The starting design is a 120-residue nanobody set against a Regulator of ribonuclease activity B domain-containing protein, where it lies across several strands and the side of a helix. Every structure and binding outcome described here comes from prediction, and none from measurement.

Target sequence: MILERFLRRRRAEPVPALVDDGTLVVVGSCFDPARADSAVVARMRAAGVAVEAGPFVMRHLVTLPDHDAVAEATRILAADGWAVTVVAADERPLRVRIARQQVLTGLEPARERTRMAGLAQRLGGDAEGYEVLARA

Starting nanobody: QLQLQESGPGLVKPSETLSLTCTVSGGSSIKSFLYSGWIRQPPGKGLEWIGHISVAGYAEYNPSLENRVTISVDTSKNQFSLKLSSVTAADTAVYYCARLSEWPRDIDHRGQGTLVTVSS

This is the structural model for those sequences.
């Protein structure tokens, strides 16, 4: 049982570094809760993004009321490789990026948006949307 | 230091296309912006987000304007642009170009604005 846990590695590519040093660019986004995630992917393809070819960084943007909420979100999301970063700590509500490297397949963006919305609401915050980032 | 300057006609006839250009100067390259965007303020009303574009060319627009608006970026000229087709008097506003953050319609930096009047 303990040995089985050590051998069950996630296949996620957790690159918590949405490194804002100019190395990644936004190639897709959704800040309209009524817009279908398939429409976002279709617009990325129409703009020439090779959606099927590479991993992307998915960055969800949420607001949370305080650092206790951030700690709880971090604890909940860590098992699936999500990195939680507070962007502006001197204001309330706190602005939080929730990001990981992943492929864009199937219903994953829709499941993730639903999960992030539910999590944010339970912790007293709000889900603002998401961005898709790629190498420049 | 960073400056954003709107340019374009201040008077546009109904049914025509409003066209504005934002020139970025003062040290920063538009390539370093997260988003380059357009906002407007109709007379006596609050600010309205028109849309934005990433340096990779992905644009997102206000749903109420989406079928009439195009935002483009030209990194070689350090410029981005707005086209709004089929204008009416309701499109009369002060138009601002801006560097925007991903946080809902936060303006990191904006130009001084240019009044565009839609009139016969």

Numbering is sequential along each chain and follows no antibody scheme. In the binder's CDR1, L34 and Y35 rest on target V26, and Y35 also hydrogen-bonds to target E131. CDR2 follows the target from V25 to F31, with S54, Y58 and E60 forming hydrogen bonds along the way. In CDR3, W103 lies across the target strands bearing L61 and V96, while E102 and D106 form salt bridges with target R97 and R95, respectively. This is the first working design, and each trial is compared with the working design of the moment.

## Trial 1: W103E

Variant W103E is predicted to be a severely compromised binder. The tryptophan covers target L61, V62, T63, R95 and V96, whereas the glutamate variant cannot be placed reliably. A smaller, charged side chain is probably a poor substitute for an indole on this partly hydrophobic surface.

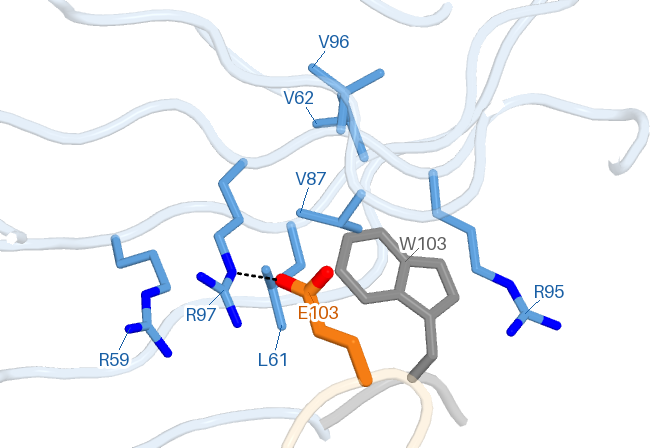
W103E near target L61, V62, R95 and V96, with the old side chain gray, the new one orange and target residues blue. Only one of the repeated predictions is pictured each time, with dashes for its possible hydrogen bonds; the text follows the consensus of the predictions, so the two can differ.

## Trial 2: Y58N

With Y58N, the modelled complex seems about as tightly bound as before. Tyrosine spans target V27 to S29 and reaches the helix at R43 and M44. Asparagine gives up the helix but lies along target V26 to G28 and hydrogen-bonds to S29, while binder E60 gains a bond to the backbone of target C30. These changes may offset one another, and Y58 stays.

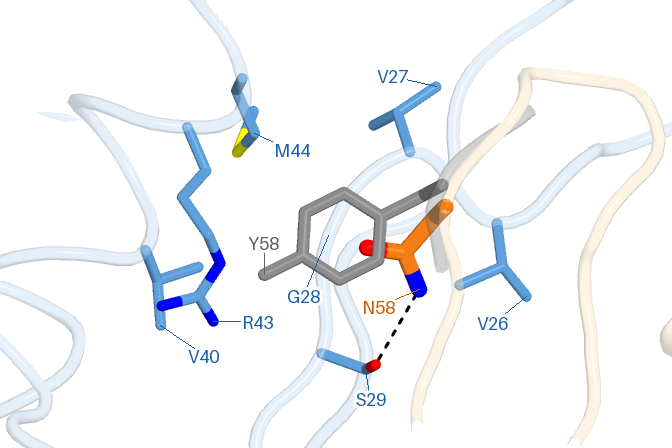
Y58N beside target V26 to S29, R43 and M44.

## Trial 3: E60M and P104S

Introducing E60M and P104S sharply lowers predicted affinity. Methionine cannot reproduce the glutamate's hydrogen bonds to target S29 and the F31 backbone. Binder P104 has no consistent contact, although its ring may stiffen CDR3. No dependable pose emerges, and either replacement could be responsible.

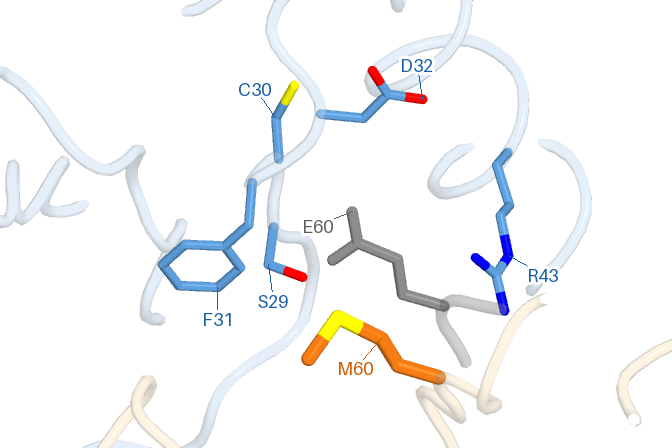
E60M beside target S29, C30 and F31.

## Trial 4: Y35T and E102R

For Y35T with E102R, predicted binding is lower. Threonine loses the tyrosine's hold on target V26 and E131, and arginine puts a positive charge near target R97 where there was a salt bridge. Both are plausible costs, which a new contact between binder P104 and target L61 apparently does not repay.

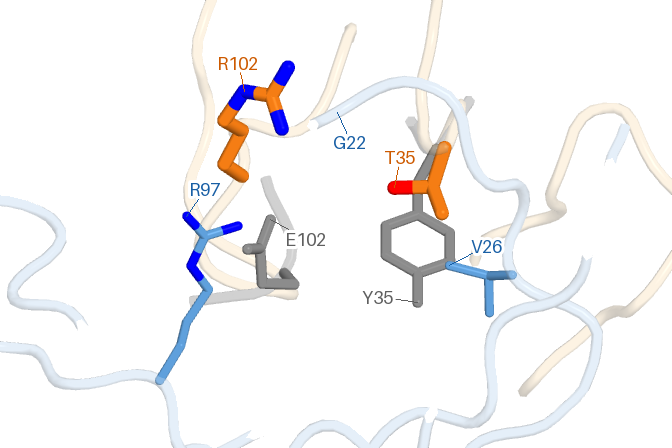
E102R and Y35T with target V26 and R97, the old binder laid onto the new pose.

## Trial 5: Y35I and D106N

The pair Y35I and D106N is a large predicted regression from the working design. Isoleucine lacks the hydroxyl that bonds to target E131, and asparagine lacks the charge that pairs with target R95. The variant's placement is too uncertain to show which loss matters more.

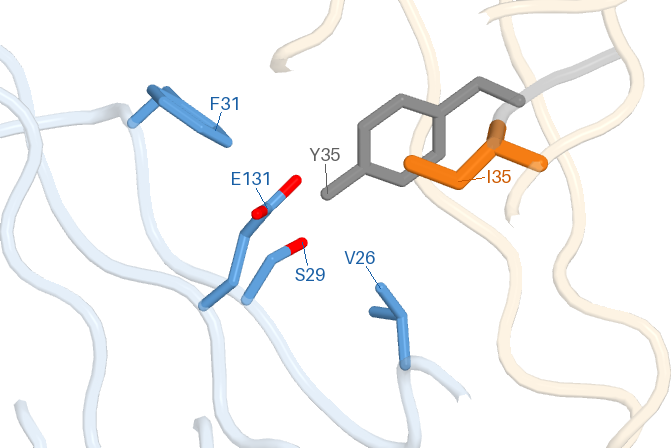
Y35I near target V26 and E131.

## Trial 6: Y35H and Y58K

The variant carrying Y35H and Y58K is modelled as a much poorer binder, with no settled position on the target. Histidine may fall short of the tyrosine's bond to target E131, while lysine would bring a positive charge to where a ring lay against target R43. The starting design remains the working design.

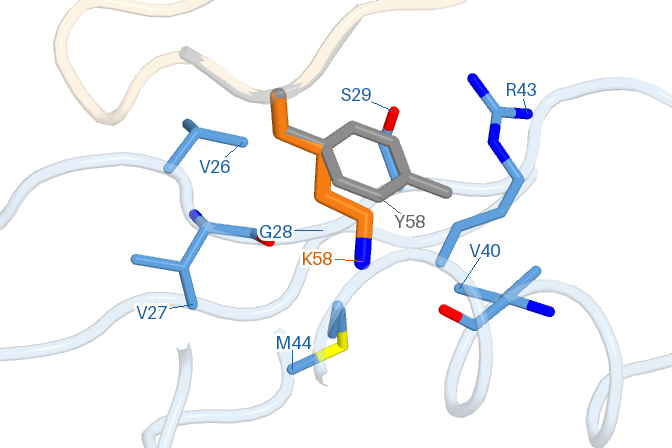
Y58K near target V27 to S29, R43 and M44, the variant laid onto the earlier pose.

## Trial 7: L34T and E102K

With L34T and E102K, the modelled complex seems more tightly bound. Threonine only grazes target V26, where leucine rested. Lysine gives up the glutamate's salt bridge to target R97 and its packing on L61 and E131, but hydrogen-bonds to R97 through its own backbone. Elsewhere, binder E66 pairs with target R43, and binder W103 exchanges target T63 for V87.

The local contacts do not readily explain the gain, which may reflect a small resettling of the interface. Both replacements enter the working design.

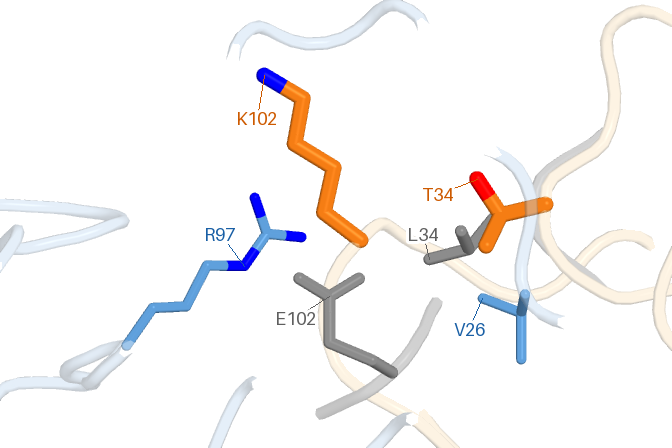
E102K and L34T with target R97 and V26, the old binder laid onto the new pose.

## Trial 8: A56V and E60V

Introducing A56V and E60V lowers the expected affinity. Binder position 56 touches target V27 with either side chain. Valine at 60, however, loses the hydrogen bonds to target S29 and the F31 backbone, and the bridge from binder E66 to target R43 also disappears. The lost polar contacts are the likelier cause.

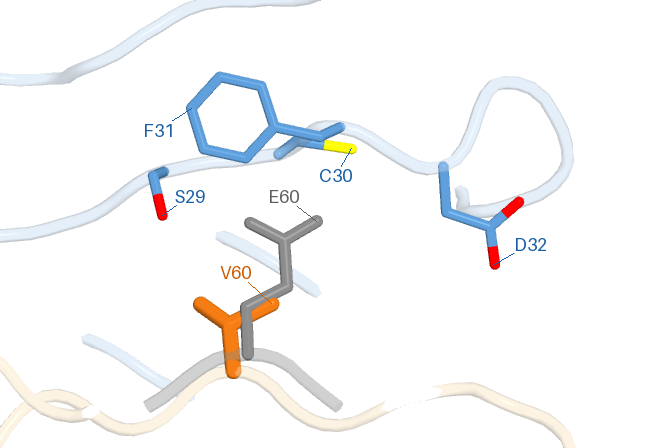
E60V beside target S29 to D32.

## Trial 9: T34A and S54E

For T34A with S54E, computed binding is far lower, and no reliable pose is found. Binder T34 has little contact to lose, but S54 sits against target V26 and hydrogen-bonds to its backbone. A longer, charged glutamate may not fit so close to the strand.

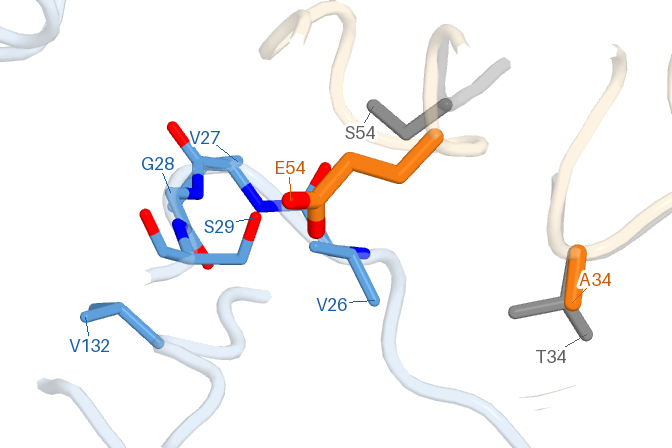
S54E and T34A near target V26 to S29, the variant laid onto the earlier pose.

## Trial 10: S54H and D106S

The pair S54H and D106S marks a steep predicted decline from the working design. Histidine puts a ring where the small serine meets target V26, and serine at 106 removes the charge facing target R95. Crowding at 54 would fit the previous trial too, but the uncertain pose cannot confirm it.

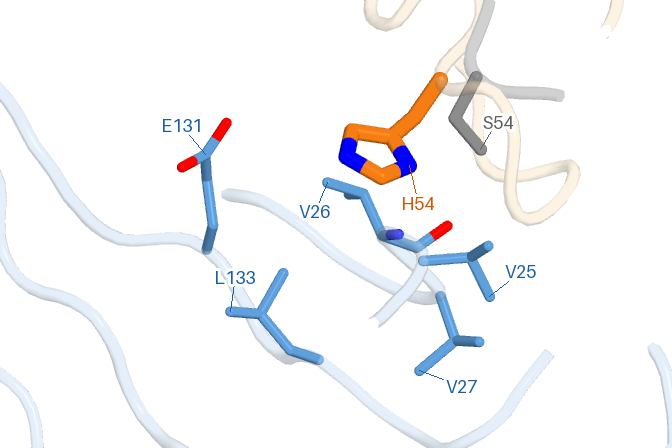
S54H near target V25 to V27 and E131, the variant laid onto the earlier pose.

## Trial 11: Y35D

Variant Y35D is predicted to be a greatly weakened binder. The packing on target V26 and the hydrogen bond to target E131 both vanish, and a carboxylate now sits near that glutamate. Charge repulsion probably compounds the loss of the ring.

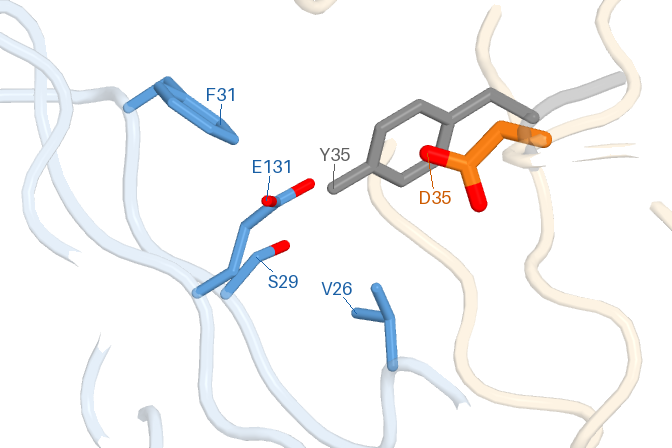
Y35D near target V26 and E131.

## Trial 12: H52T

With H52T, the computed complex seems about as firmly bound. This CDR2 histidine only brushes target S29 and F31, and threonine makes no lasting contact, so little appears to be at stake. The working design keeps H52.

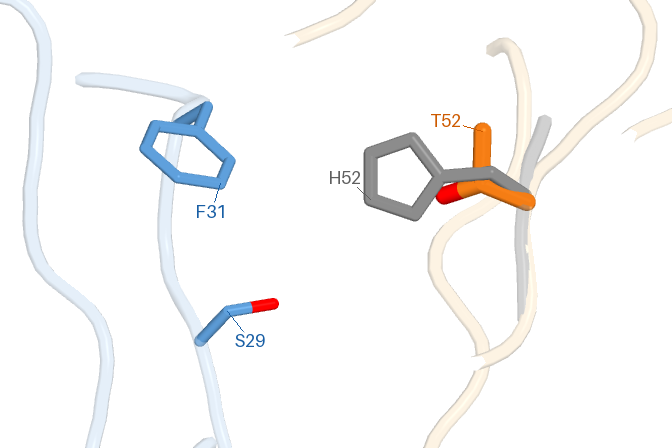
H52T near target S29 and F31.

## Trial 13: Y35F

Introducing Y35F lowers predicted affinity. Phenylalanine still rests on target V26 but no longer engages E131. Binder E60 also loses target F31, and binder W103 loses target V87. Since only a hydroxyl is removed, its hydrogen bond probably helps to seat the nanobody.

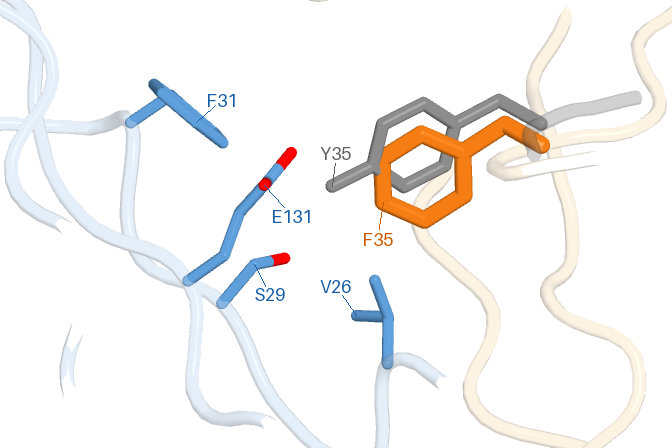
Y35F near target V26, F31 and E131.

## Trial 14: Y58W and E60D

For Y58W with E60D, predicted binding is higher. Tryptophan keeps the tyrosine's packing partners, adds target V40 on the helix and hydrogen-bonds to target S29. The shorter aspartate leaves target C30 and F31, keeps a bond to S29 and pairs with R43, while binder E66 loses its bridges to target R35 and R43.

Fuller packing and the relocated salt bridge may both contribute. The two replacements are carried forward together.

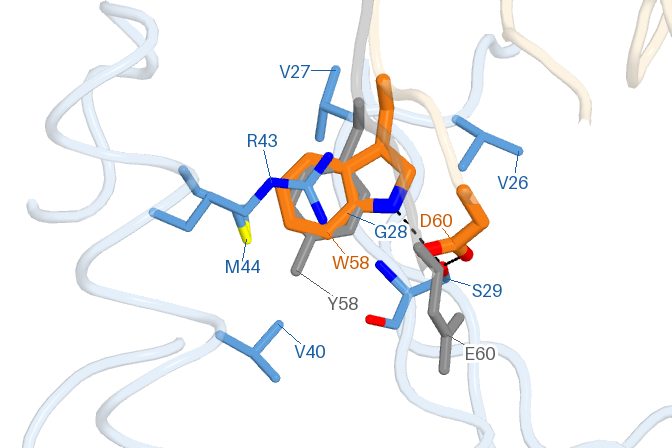
Y58W and E60D with target S29, V40, R43 and M44.

## Trial 15: D60A and K102P

The pair D60A and K102P is a predicted step back from the working design. Alanine forfeits the bonds to target S29 and R43. Proline removes a positive charge near target R97, but also loses the lysine's backbone hydrogen bond and most of its contact there. Either loss could account for the decline.

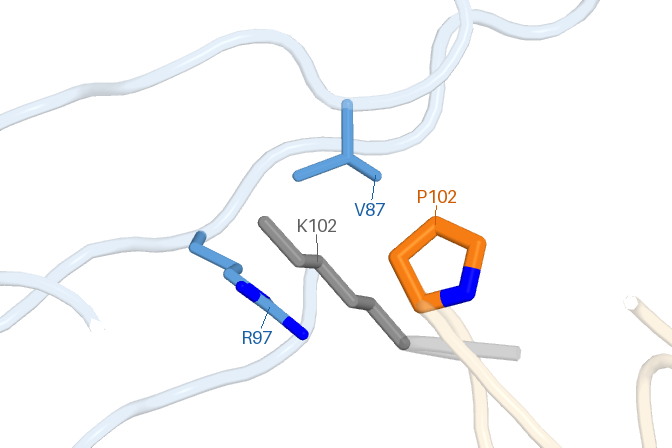
K102P near target V87 and R97.

## Trial 16: D106W

Variant D106W is predicted to be an improved binder. The salt bridge to target R95 gives way to packing on R95 and E91. Binder S101 gains a backbone hydrogen bond to target R97, although K102 stops packing there and W103 loses target E128.

An indole can lie flat against an arginine, and such contact may be worth more here than an ion pair. W106 joins the working design.

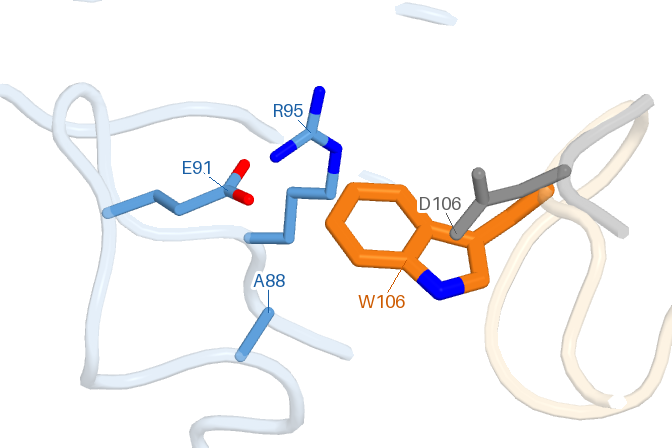
D106W with target A88, E91 and R95.

## Trial 17: W58F

With W58F, the modelled complex seems more loosely bound. Phenylalanine retains most of the packing but neither reaches target V40 nor hydrogen-bonds to target S29, and binder D60 loses its bridge to target R43. Given that asparagine earlier matches tyrosine here, hydrogen bonding may matter alongside size. W58 stays.

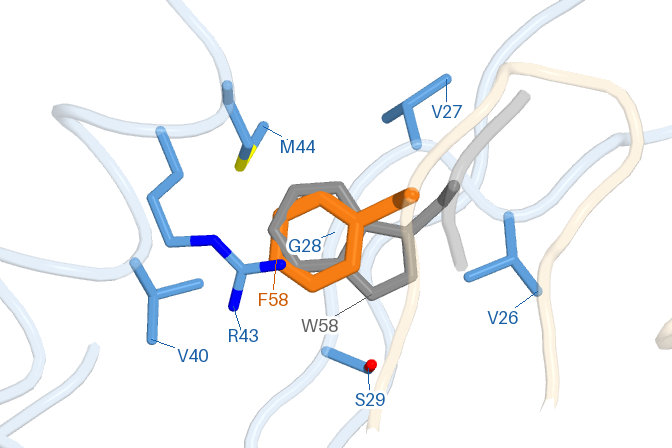
W58F beside target S29, V40, R43 and M44.

## What the target favors

The best design of the series is that of trial 16. It carries L34T, Y58W, E60D, E102K and D106W, has a confidently modelled interface, and is predicted to bind far better than the start.

Final nanobody: QLQLQESGPGLVKPSETLSLTCTVSGGSSIKSFTYSGWIRQPPGKGLEWIGHISVAGWADYNPSLENRVTISVDTSKNQFSLKLSSVTAADTAVYYCARLSKWPRWIDHRGQGTLVTVSS

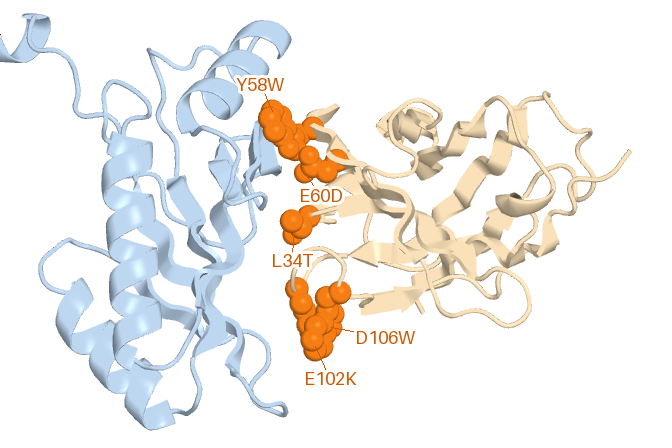
The whole final complex, with the target pale blue, the binder pale orange and side chains that differ from the start as orange spheres.

The predictions favor large aromatic side chains at the binder's main contact points. Tyrosine at 35 combines packing on target V26 with a hydrogen bond to E131, and tryptophan at 58 spans strand and helix while bonding to target S29. Tryptophans at 103 and 106 cover the target around L61 and R95.

Among the polar contacts, they favor a small serine at binder position 54, an acidic residue at 60 that can bond to target S29, and a CDR3 backbone able to bond to target R97. These preferences are less certain, because they rest on paired replacements.

The changes to avoid, by the same predictions, are an acid at binder position 35 or 103 and the loss of hydrogen bonding at 35 or 58. Bulk at 54 and a nonpolar residue at 60 are probably unfavorable too. Not every target arginine needs an opposing charge, since the best design does without the original salt bridges to R95 and R97.